# Designing a minibinder against a Bacillaceae pullulanase

The target was a pullulanase from Bacillaceae, an enzyme that cuts branch linkages in starch-like sugars, and the sequence used may be just one domain of it.

Target sequence: MNITDHKLEKVADPFGILEGDRYEYHLFAAVDEDDDLYSAEGFYIRVLYVVTETEKKIAGLFLHNRADDSVLDFELEDDEIELVQEYCDIHLNA

The site had two parts. One was a largely hydrophobic loop of the target, from Val11 to Leu18. The other was a strand surface carrying the target's Arg46, Leu48, Lys57, Ala59 and Phe62, with Val71 and Asp73 on a neighbouring loop. The binder had 79 residues and met the site with three strands, their loops and a helix.

Starting design: GNGYMKIEVSVVVKELPKGRKEYFLRVVIEREGEEPEIYNYTMEKRPSKEFQKKALRKVAKFYKEPKEKLEKLLKKIDQ

Computed backbone of the complex, before any changes:
Amino acid sequence: MNITDHKLEKVADPFGILEGDRYEYHLFAAVDEDDDLYSAEGFYIRVLYVVTETEKKIAGLFLHNRADDSVLDFELEDDEIELVQEYCDIHLNA
Amino acid sequence: GNGYMKIEVSVVVKELPKGRKEYFLRVVIEREGEEPEIYNYTMEKRPSKEFQKKALRKVAKFYKEPKEKLEKLLKKIDQ
């Protein structure tokens, strides 16, 4: 799995209801044609990324079909989740 | 003030494939003559009544709402 592009938005919380800063990522990724995630339409990963004083973590992760935005019933493997977390962390610090 | 201000805190549930669910805490602020302000906070799990009350208190503090109005709103969450 290779992340090729992204969109990023900081989630507004003017009332301070939630702890930490929250970011919604849309990650556009490519996979090999023999991967179960492969489709001609492609997919993107919607990630809720949370940054507090003590941690940075994925608080939500959903795969979507790029053609119709429908939620896909797939789970990422641990190494793919680590790649996503590293990507999200790097792009907030840039 | 600007007339009536209505504050509502609620839980919204979105159904996903294979019985999965996505939960949101929703905050709606309405004022006469203005479009509603709507905030949907994605939640890892269903917000408890206590979490909803905590959120309501924070919103009420932000707008400096009277204690009597806040107490009525809190009672609705308990019901």

All structures and outcomes here came from a structure prediction model, and none was measured in the lab. Each round applied its edits to the best design so far and was judged against it.

## The helix over the target's loop

Round 1 changed alanine 55 to leucine and valine 59 to tyrosine in the binder's helix. Ala55 had rested on the target's Ile17, and Val59 on its Phe15. The variant was predicted to bind far worse, and the model could not place it reliably. Both edits added bulk where the helix met the loop, so crowding was a plausible cause.

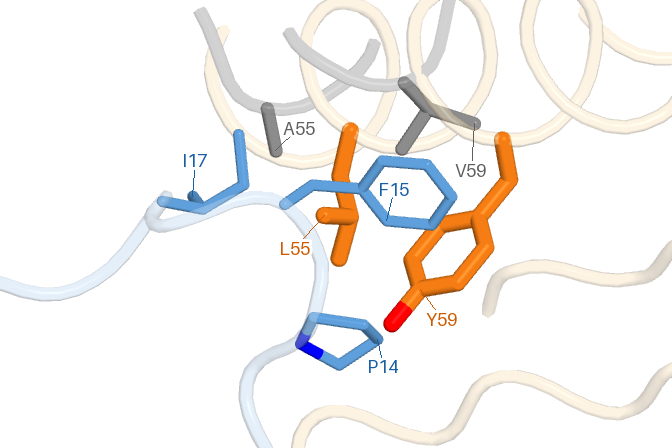
Valine 59 to tyrosine and alanine 55 to leucine, with old side chains in gray, new ones in orange and the target's Pro14, Phe15 and Ile17 in blue. Dashes in these pictures mark polar contacts in a single prediction; only those that persist from model to model count as bonds in the text.

## The binder's strands and the adjoining surface

Round 2 took leucine 16 to valine and arginine 20 to leucine. Leu16, in the first strand, had lain against the target's Phe62 and Val71, while Arg20, in the second, only grazed the target's Leu61, Phe62 and Leu72. This design came out behind in the prediction. Val16 reached the target's Val71 alone, and Leu20 made no lasting contact. The shorter side chains probably left the target's Phe62 less covered.

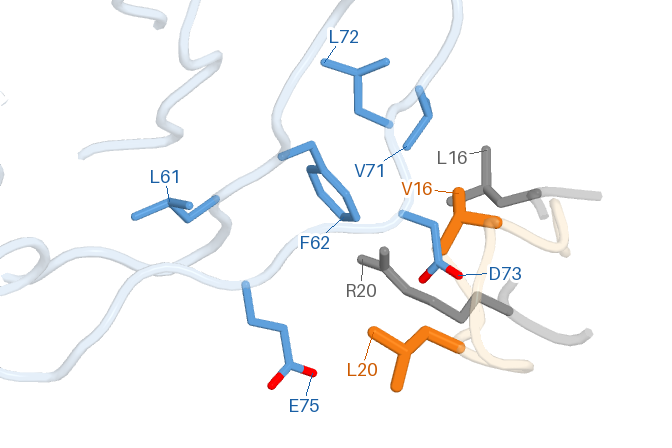
Leucine 16 to valine and arginine 20 to leucine, near the target's Leu61, Phe62, Val71 and Leu72.

In round 3, the lightly engaged arginine 20 went to glutamine, and leucine 25, which touched the target's Ile17, went to tyrosine. The result was a poorer predicted binder. Gln20 just brushed the target's Glu75, and Tyr25 hardly met its Ile17. The binder's Ile29 and Lys58 also lost packing against the loop, suggesting that the larger ring had disturbed the fit there.

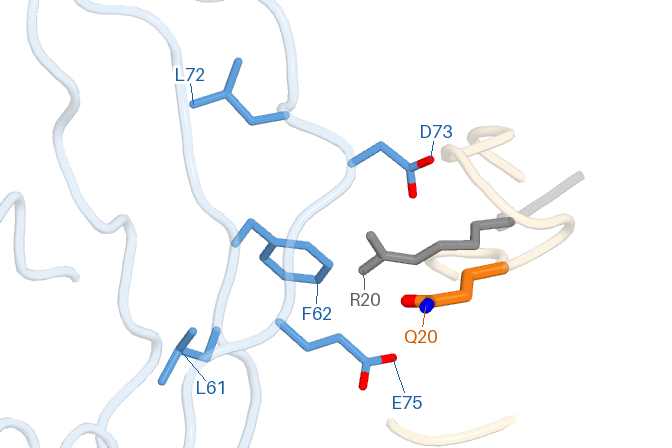
Arginine 20 to glutamine, beside the target's Leu61, Phe62, Leu72 and Glu75.

Round 4 paired arginine 20 to threonine with glutamate 44 to arginine. Glu44, in a binder loop, had sat against the target's Ala59. By the model, the variant was less likely to bind. Neither new residue held a contact with the target. A positive charge at 44 may have been unwelcome near the target's Lys57.

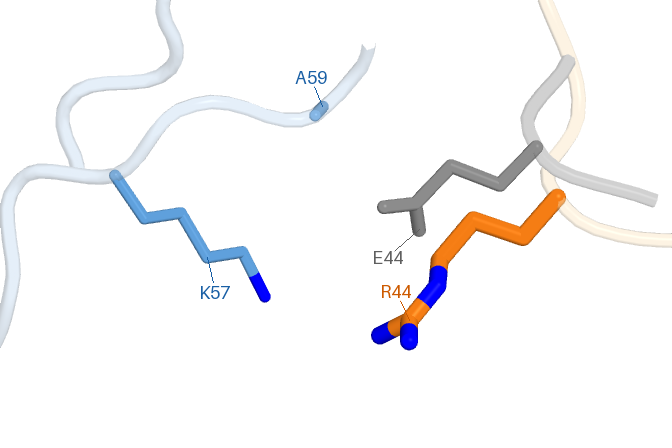
Glutamate 44 to arginine, with the target's Lys57 and Ala59.

The edits in round 5 were glutamate 22 to tyrosine and methionine 43 to phenylalanine. Glu22, in the second strand, had formed a salt bridge with the target's Arg46 and leaned on its Phe62, and Met43 had touched the target's Leu18. Binding was predicted to be weaker. Both rings kept the nonpolar contacts, but the salt bridge disappeared and the binder's Ile29 left the target's Phe15. The missing charge pair was the likeliest cost.

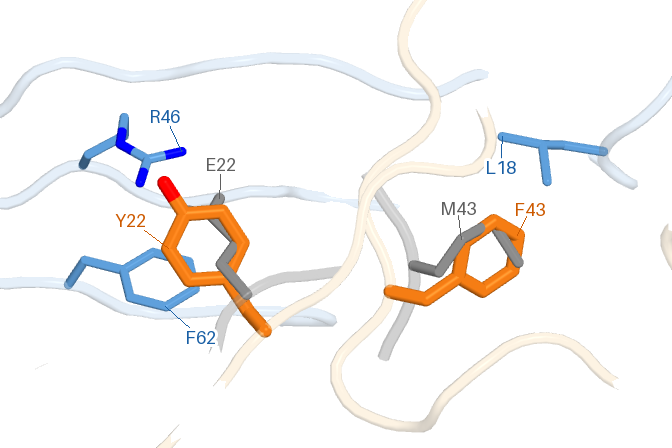
Glutamate 22 to tyrosine and methionine 43 to phenylalanine, among the target's Leu18, Arg46 and Phe62.

Round 6 changed tyrosine 39 to glutamine and alanine 55 to tryptophan. Tyr39, in the third strand, had covered the target's Pro14 and Phe15, while Ala55 faced its Ile17. The design fell far behind in the prediction, with no dependable bound arrangement. Removing an aromatic surface or forcing a large ring beneath the helix could each have been responsible.

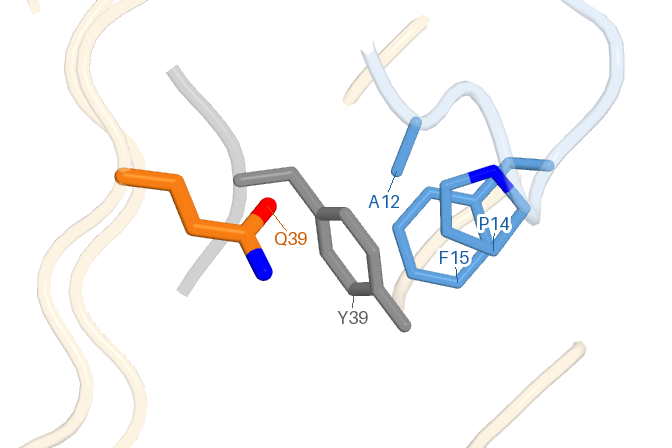
Tyrosine 39 to glutamine, next to the target's Ala12, Pro14 and Phe15.

Round 7 combined glutamate 22 to asparagine, threonine 42 to tryptophan and alanine 55 to tryptophan. The main partners of the old residues were the target's Arg46, Leu48 and Ile17, respectively. The model judged this variant much less likely to bind and settled on no clear complex. A lost charge and added bulk arrived together, so their effects could not be separated.

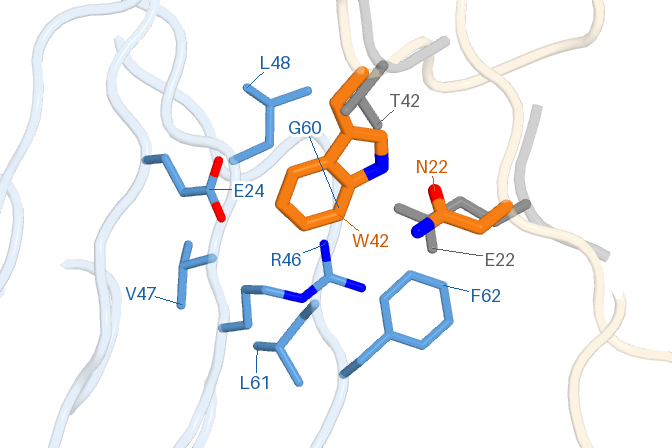
Threonine 42 to tryptophan and glutamate 22 to asparagine, by the target's Arg46, Leu48 and Phe62.

## Around the target's Pro14 and Phe15

In round 8, the helix received phenylalanine 62 to tyrosine and tyrosine 63 to leucine. Both old rings had touched the target's Phe15. The variant was predicted to bind better and became the best design so far. Tyr62 met the target's Pro14 as well as Phe15, while Leu63 had no stable contact. The binder's Val27 now reached the target's Phe15. Its Tyr41 also shifted, giving up a hydrogen bond to the target's Asp13 and packing on Ile17 for a hydrogen bond to the Ala12 backbone and packing on Val11. The loop seemed to have found a better seat, though neither edit could be credited alone.

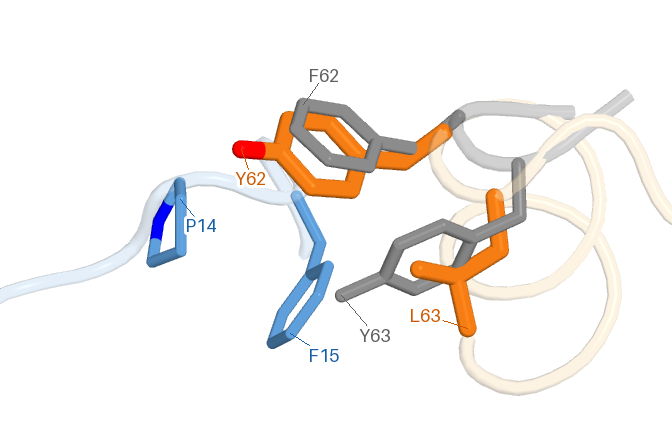
Phenylalanine 62 to tyrosine and tyrosine 63 to leucine, around the target's Pro14 and Phe15.

Round 9 made glutamate 44 to threonine and returned tyrosine 62 to phenylalanine. Glu44 by then paired with the target's Lys57 besides touching Ala59, and Tyr62 lay on the target's Pro14 and Phe15. This was a poorer predicted binder. Both replacements kept their packing, but the salt bridge was gone and the binder's Tyr41 reverted to its earlier contacts. Either the charge or the hydroxyl may have mattered.

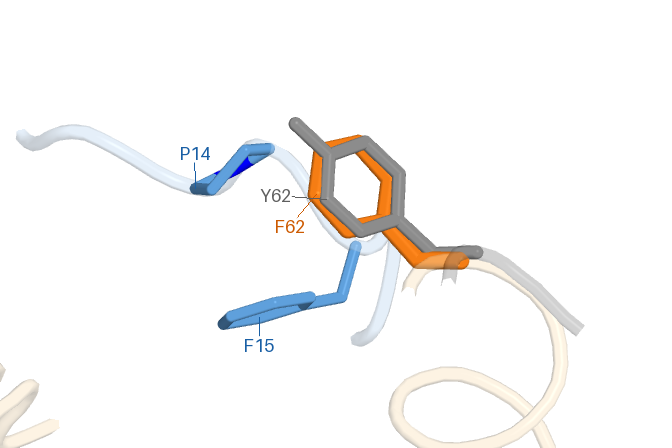
Tyrosine 62 to phenylalanine, against the target's Pro14 and Phe15.

Round 10 introduced valine 27 to lysine, tyrosine 39 to aspartate and lysine 58 to arginine. Val27 and Tyr39 had both touched the target's Phe15, and Tyr39 its Pro14 too. The helix residue Lys58 had hydrogen-bonded to the backbone of the target's Gly16 and lain along Gly16 and Ile17. Predicted binding was far worse. Lys27 stayed on the target's Phe15 and bonded to the Pro14 backbone, but Asp39 kept only Pro14 and Arg58 only Ile17. Placing charges around a hydrophobic ring and losing the bond to the glycine probably outweighed the new contacts.

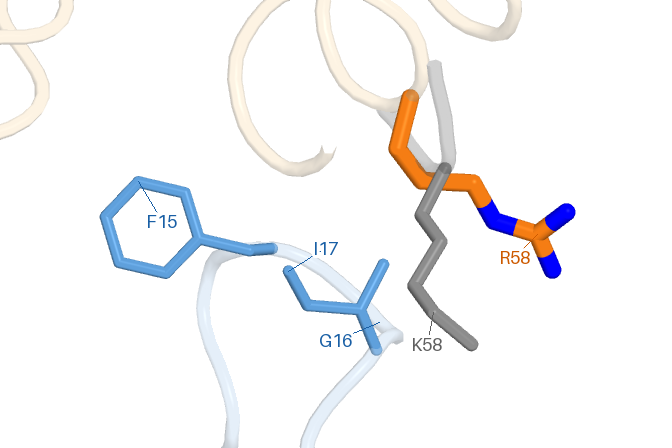
Lysine 58 to arginine, alongside the target's Phe15, Gly16 and Ile17.

Round 11 changed methionine 5 to isoleucine, glutamate 8 to aspartate and tyrosine 39 to tryptophan. Of the old residues, only Tyr39 consistently touched the target, at Pro14 and Phe15. The prediction was essentially unchanged, and the edits were not kept. Trp39 extended to the target's Ala12, but the binder's Tyr41 lost the target's Val11 and Ala12, and Val27 came off the target's Phe15. Gains and losses may have cancelled.

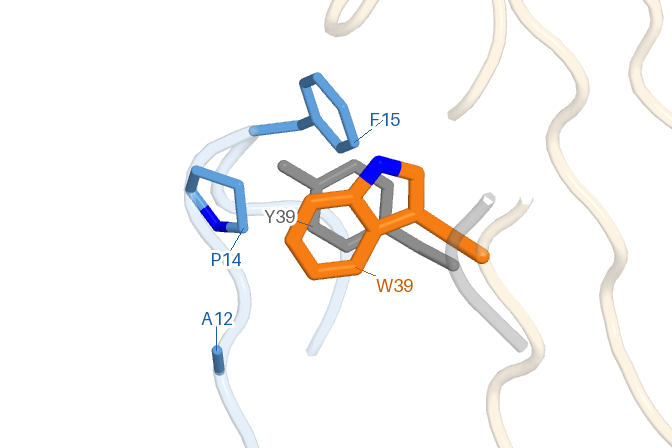
Tyrosine 39 to tryptophan, over the target's Ala12, Pro14 and Phe15.

Round 12 edited the third strand: tyrosine 39 to tryptophan, tyrosine 41 to tryptophan and threonine 42 to glutamine. Tyr39 had covered the target's Pro14 and Phe15, and Thr42 its Leu48. Tyr41 had touched the target's Val11, Asp13 and Leu18 and bonded to the Ala12 backbone. The variant came out ahead in the prediction, and all three edits were carried forward.

Trp39 again added the target's Ala12. Trp41 kept the backbone bond while lying against the target's Phe15, Ile17 and Leu18, although the binder's Leu25 and Val27 lost their loop contacts. Gln42 stayed on the target's Leu48 and hydrogen-bonded to Arg46. Tryptophan offers a broad nonpolar face together with a hydrogen-bond donor, which plausibly suited this loop. Since Trp39 had brought no net gain in round 11, the edits at 41 and 42 were the likelier contributors.

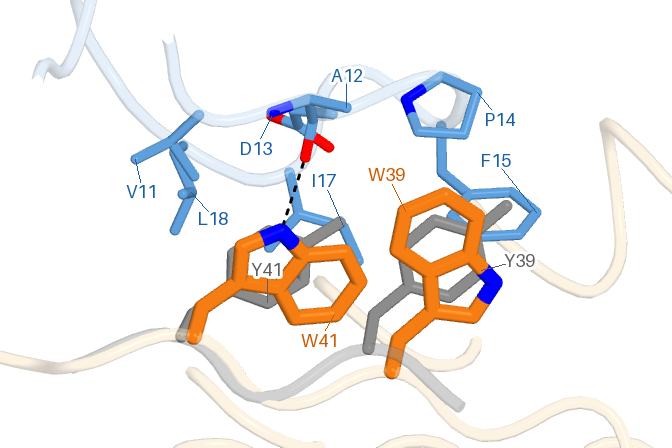
Tyrosine 41 to tryptophan and tyrosine 39 to tryptophan, along the target's loop from Val11 to Leu18.

## The charged rim and the helix face

Round 13 brought glutamate 22 to arginine, glutamate 44 to lysine and alanine 55 to isoleucine. The old residues had met the target's Arg46 and Phe62, its Ala59, and its Ile17, respectively. The model found the design far less likely to bind and could not position it with confidence. Positive charges facing the target's Arg46 and Lys57 would be expected to repel, and position 55 had again been enlarged.

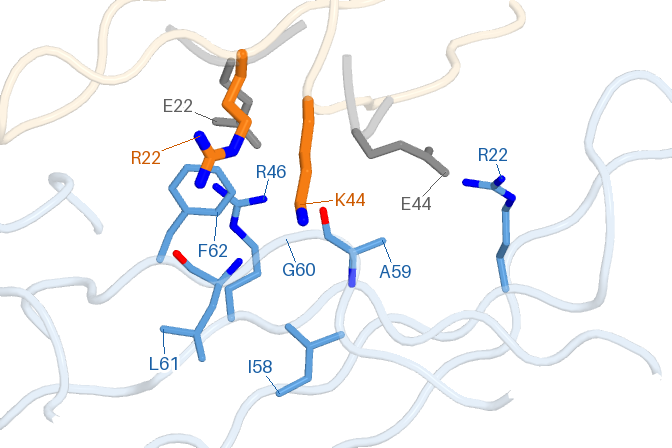
Glutamate 44 to lysine and glutamate 22 to arginine, with the variant laid onto the earlier design's pose near the target's Arg22, Arg46, Ala59 and Phe62.

Round 14 tried lysine 18 to isoleucine, glutamate 44 to histidine and phenylalanine 51 to tyrosine. Lys18, in a binder loop, had made a salt bridge with the target's Asp73. Glu44 had touched the target's Ala59, and the helix residue Phe51 its Ile17. The variant was predicted to bind more weakly. Ile18 still touched the target's Asp73 but could not pair with its charge, His44 scarcely reached Ala59, and Tyr51 remained on Ile17. Weaker charge matching at the rim was a reasonable explanation.

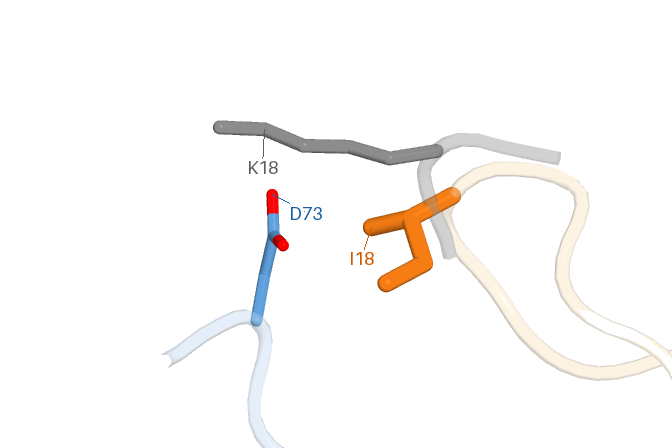
Lysine 18 to isoleucine, facing the target's Asp73.

In round 15, the edits were lysine 18 to histidine, lysine 58 to tyrosine and tyrosine 62 to phenylalanine. Lys18 had paired with the target's Asp73, Lys58 had bonded to its Gly16 backbone, and Tyr62 had rested on its Phe15. A much poorer predicted binder resulted, with no trustworthy placement. Giving up polar anchors on both parts of the site may have been too much.

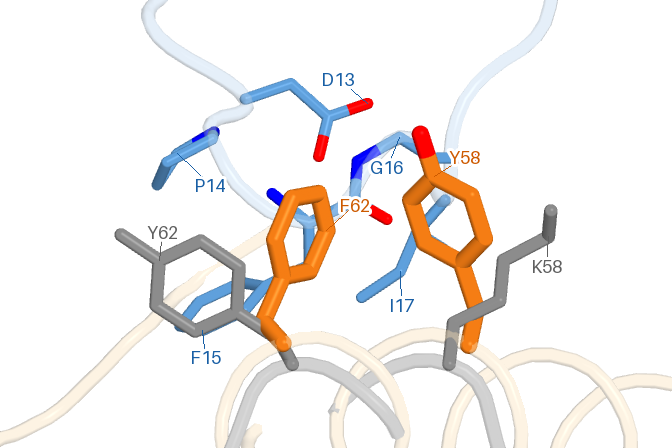
Lysine 58 to tyrosine and tyrosine 62 to phenylalanine, with the variant laid onto the earlier design's pose at the target's loop from Asp13 to Ile17.

## The target's Phe62 and its surroundings

Round 16 changed leucine 16 to tyrosine and glutamine 42 to serine. Leu16 had covered the target's Phe62 and Val71, while Gln42 had bonded to its Arg46 and touched Leu48. This variant was predicted to bind more tightly and took over as the best design so far. Tyr16 kept the same partners. Ser42 gave up the hydrogen bond and only skimmed the target's Arg22 and Leu48. The contacts did not explain the gain, though they suggested that the Gln42 bond was dispensable.

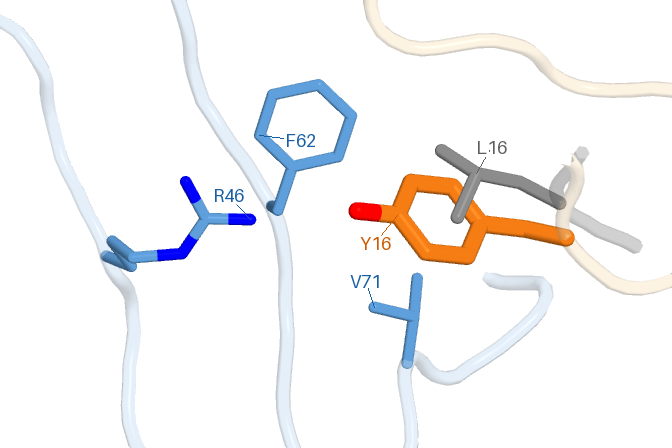
Leucine 16 to tyrosine, near the target's Arg46, Phe62 and Val71.

Round 17 applied glutamate 22 to tryptophan and phenylalanine 51 to tryptophan. Glu22 had held its salt bridge to the target's Arg46, and Phe51 now lay on the target's Ile17 and Leu18. The design landed far behind in the prediction, and its placement was uncertain. The charge pair was removed once more, and either larger ring may also have lacked room.

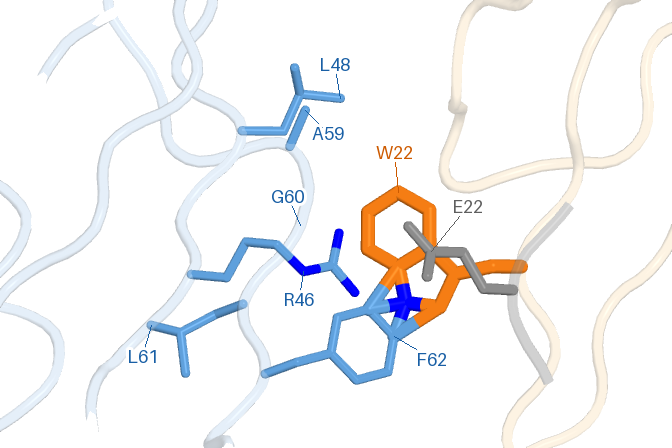
Glutamate 22 to tryptophan, among the target's Arg46, Leu48 and Phe62.

Round 18 took glutamate 15 to proline and tyrosine 16 to leucine. Glu15 had no regular partner on the target, and Tyr16 sat on the target's Phe62 and Val71. Predicted binding stayed about level, so the earlier design was retained. Pro15 remained clear of the target, and Leu16 kept both contacts. The binder's Pro17 gained the target's Val71 and Asp73, while its Arg20 lost the target's Phe62 and a hydrogen bond to the Leu61 backbone. Leucine and tyrosine both appeared to serve at 16, hinting that Ser42 had contributed in round 16.

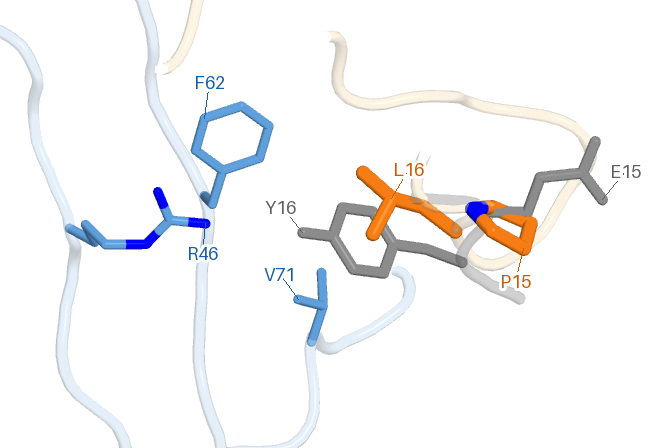
Tyrosine 16 to leucine and glutamate 15 to proline, by the target's Arg46, Phe62 and Val71.

Round 19 combined proline 17 to asparagine, glutamate 44 to aspartate and alanine 55 to phenylalanine. Pro17 had grazed the target's Val71, Glu44 had met its Lys57 and Ala59, and Ala55 its Ile17. The variant was predicted to bind far worse. Asn17 had no persistent contact, while Asp44 preserved both the salt bridge and the packing. Phe55 reached the target's Ile17 and Leu18, but the binder's Met43, Phe51 and Lys58 each lost packing on the loop. The new ring had probably displaced its neighbours.

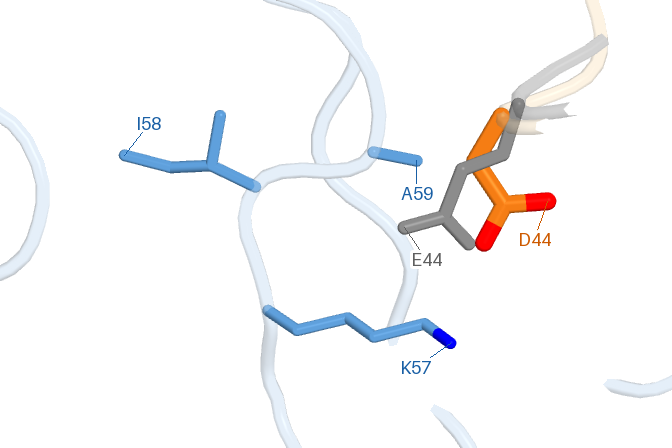
Glutamate 44 to aspartate, with the target's Lys57, Ile58 and Ala59.

## The resulting design

The best design overall came from round 16. It was predicted to bind far better than the start, and the model was confident of its interface. It carried leucine 16 to tyrosine, tyrosine 39 to tryptophan, tyrosine 41 to tryptophan, threonine 42 to serine, phenylalanine 62 to tyrosine and tyrosine 63 to leucine.

Final design: GNGYMKIEVSVVVKEYPKGRKEYFLRVVIEREGEEPEIWNWSMEKRPSKEFQKKALRKVAKYLKEPKEKLEKLLKKIDQ

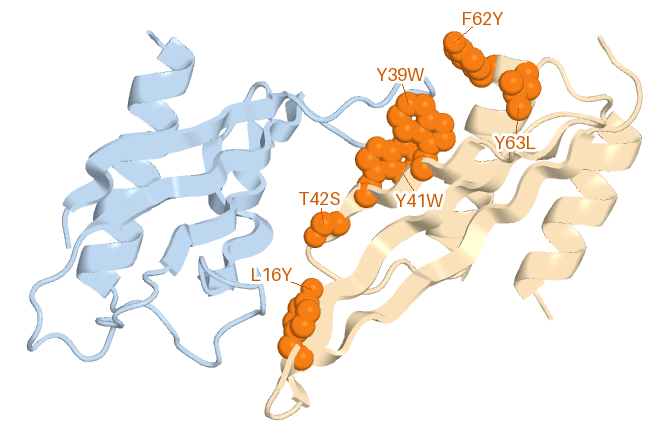
The whole final complex, with the target in pale blue, the binder in pale orange and side chains that differ from the start as orange spheres.

## What this target wants from a binder

Every round changed several residues, so these preferences are inferences from patterns. The predictions favored wrapping the target's Pro14, Phe15, Ile17 and Leu18 in nonpolar side chains: the binder's Trp39, Trp41, Phe51 and Tyr62, supported by Ile29, Met43 and Val59. They also favored hydrogen bonds to the loop's backbone, from the binder's Trp41 to the target's Ala12 and from Lys58 to the target's Gly16.

On the other part of the site, the model preferred leucine or tyrosine at binder position 16, over the target's Phe62 and Val71, with Arg20 retained nearby. Serine was enough at 42. Matched charges ringed this surface: the binder's Glu22 with the target's Arg46, Glu44 with the target's Lys57, and Lys18 with the target's Asp73.

The predictions argued against removing or reversing those charges, replacing Lys58, or trading the ring at 39 for a small polar or charged side chain. Above all, they favored keeping alanine at binder position 55, against the target's Ile17, since every variant with a larger residue there was predicted to bind far worse.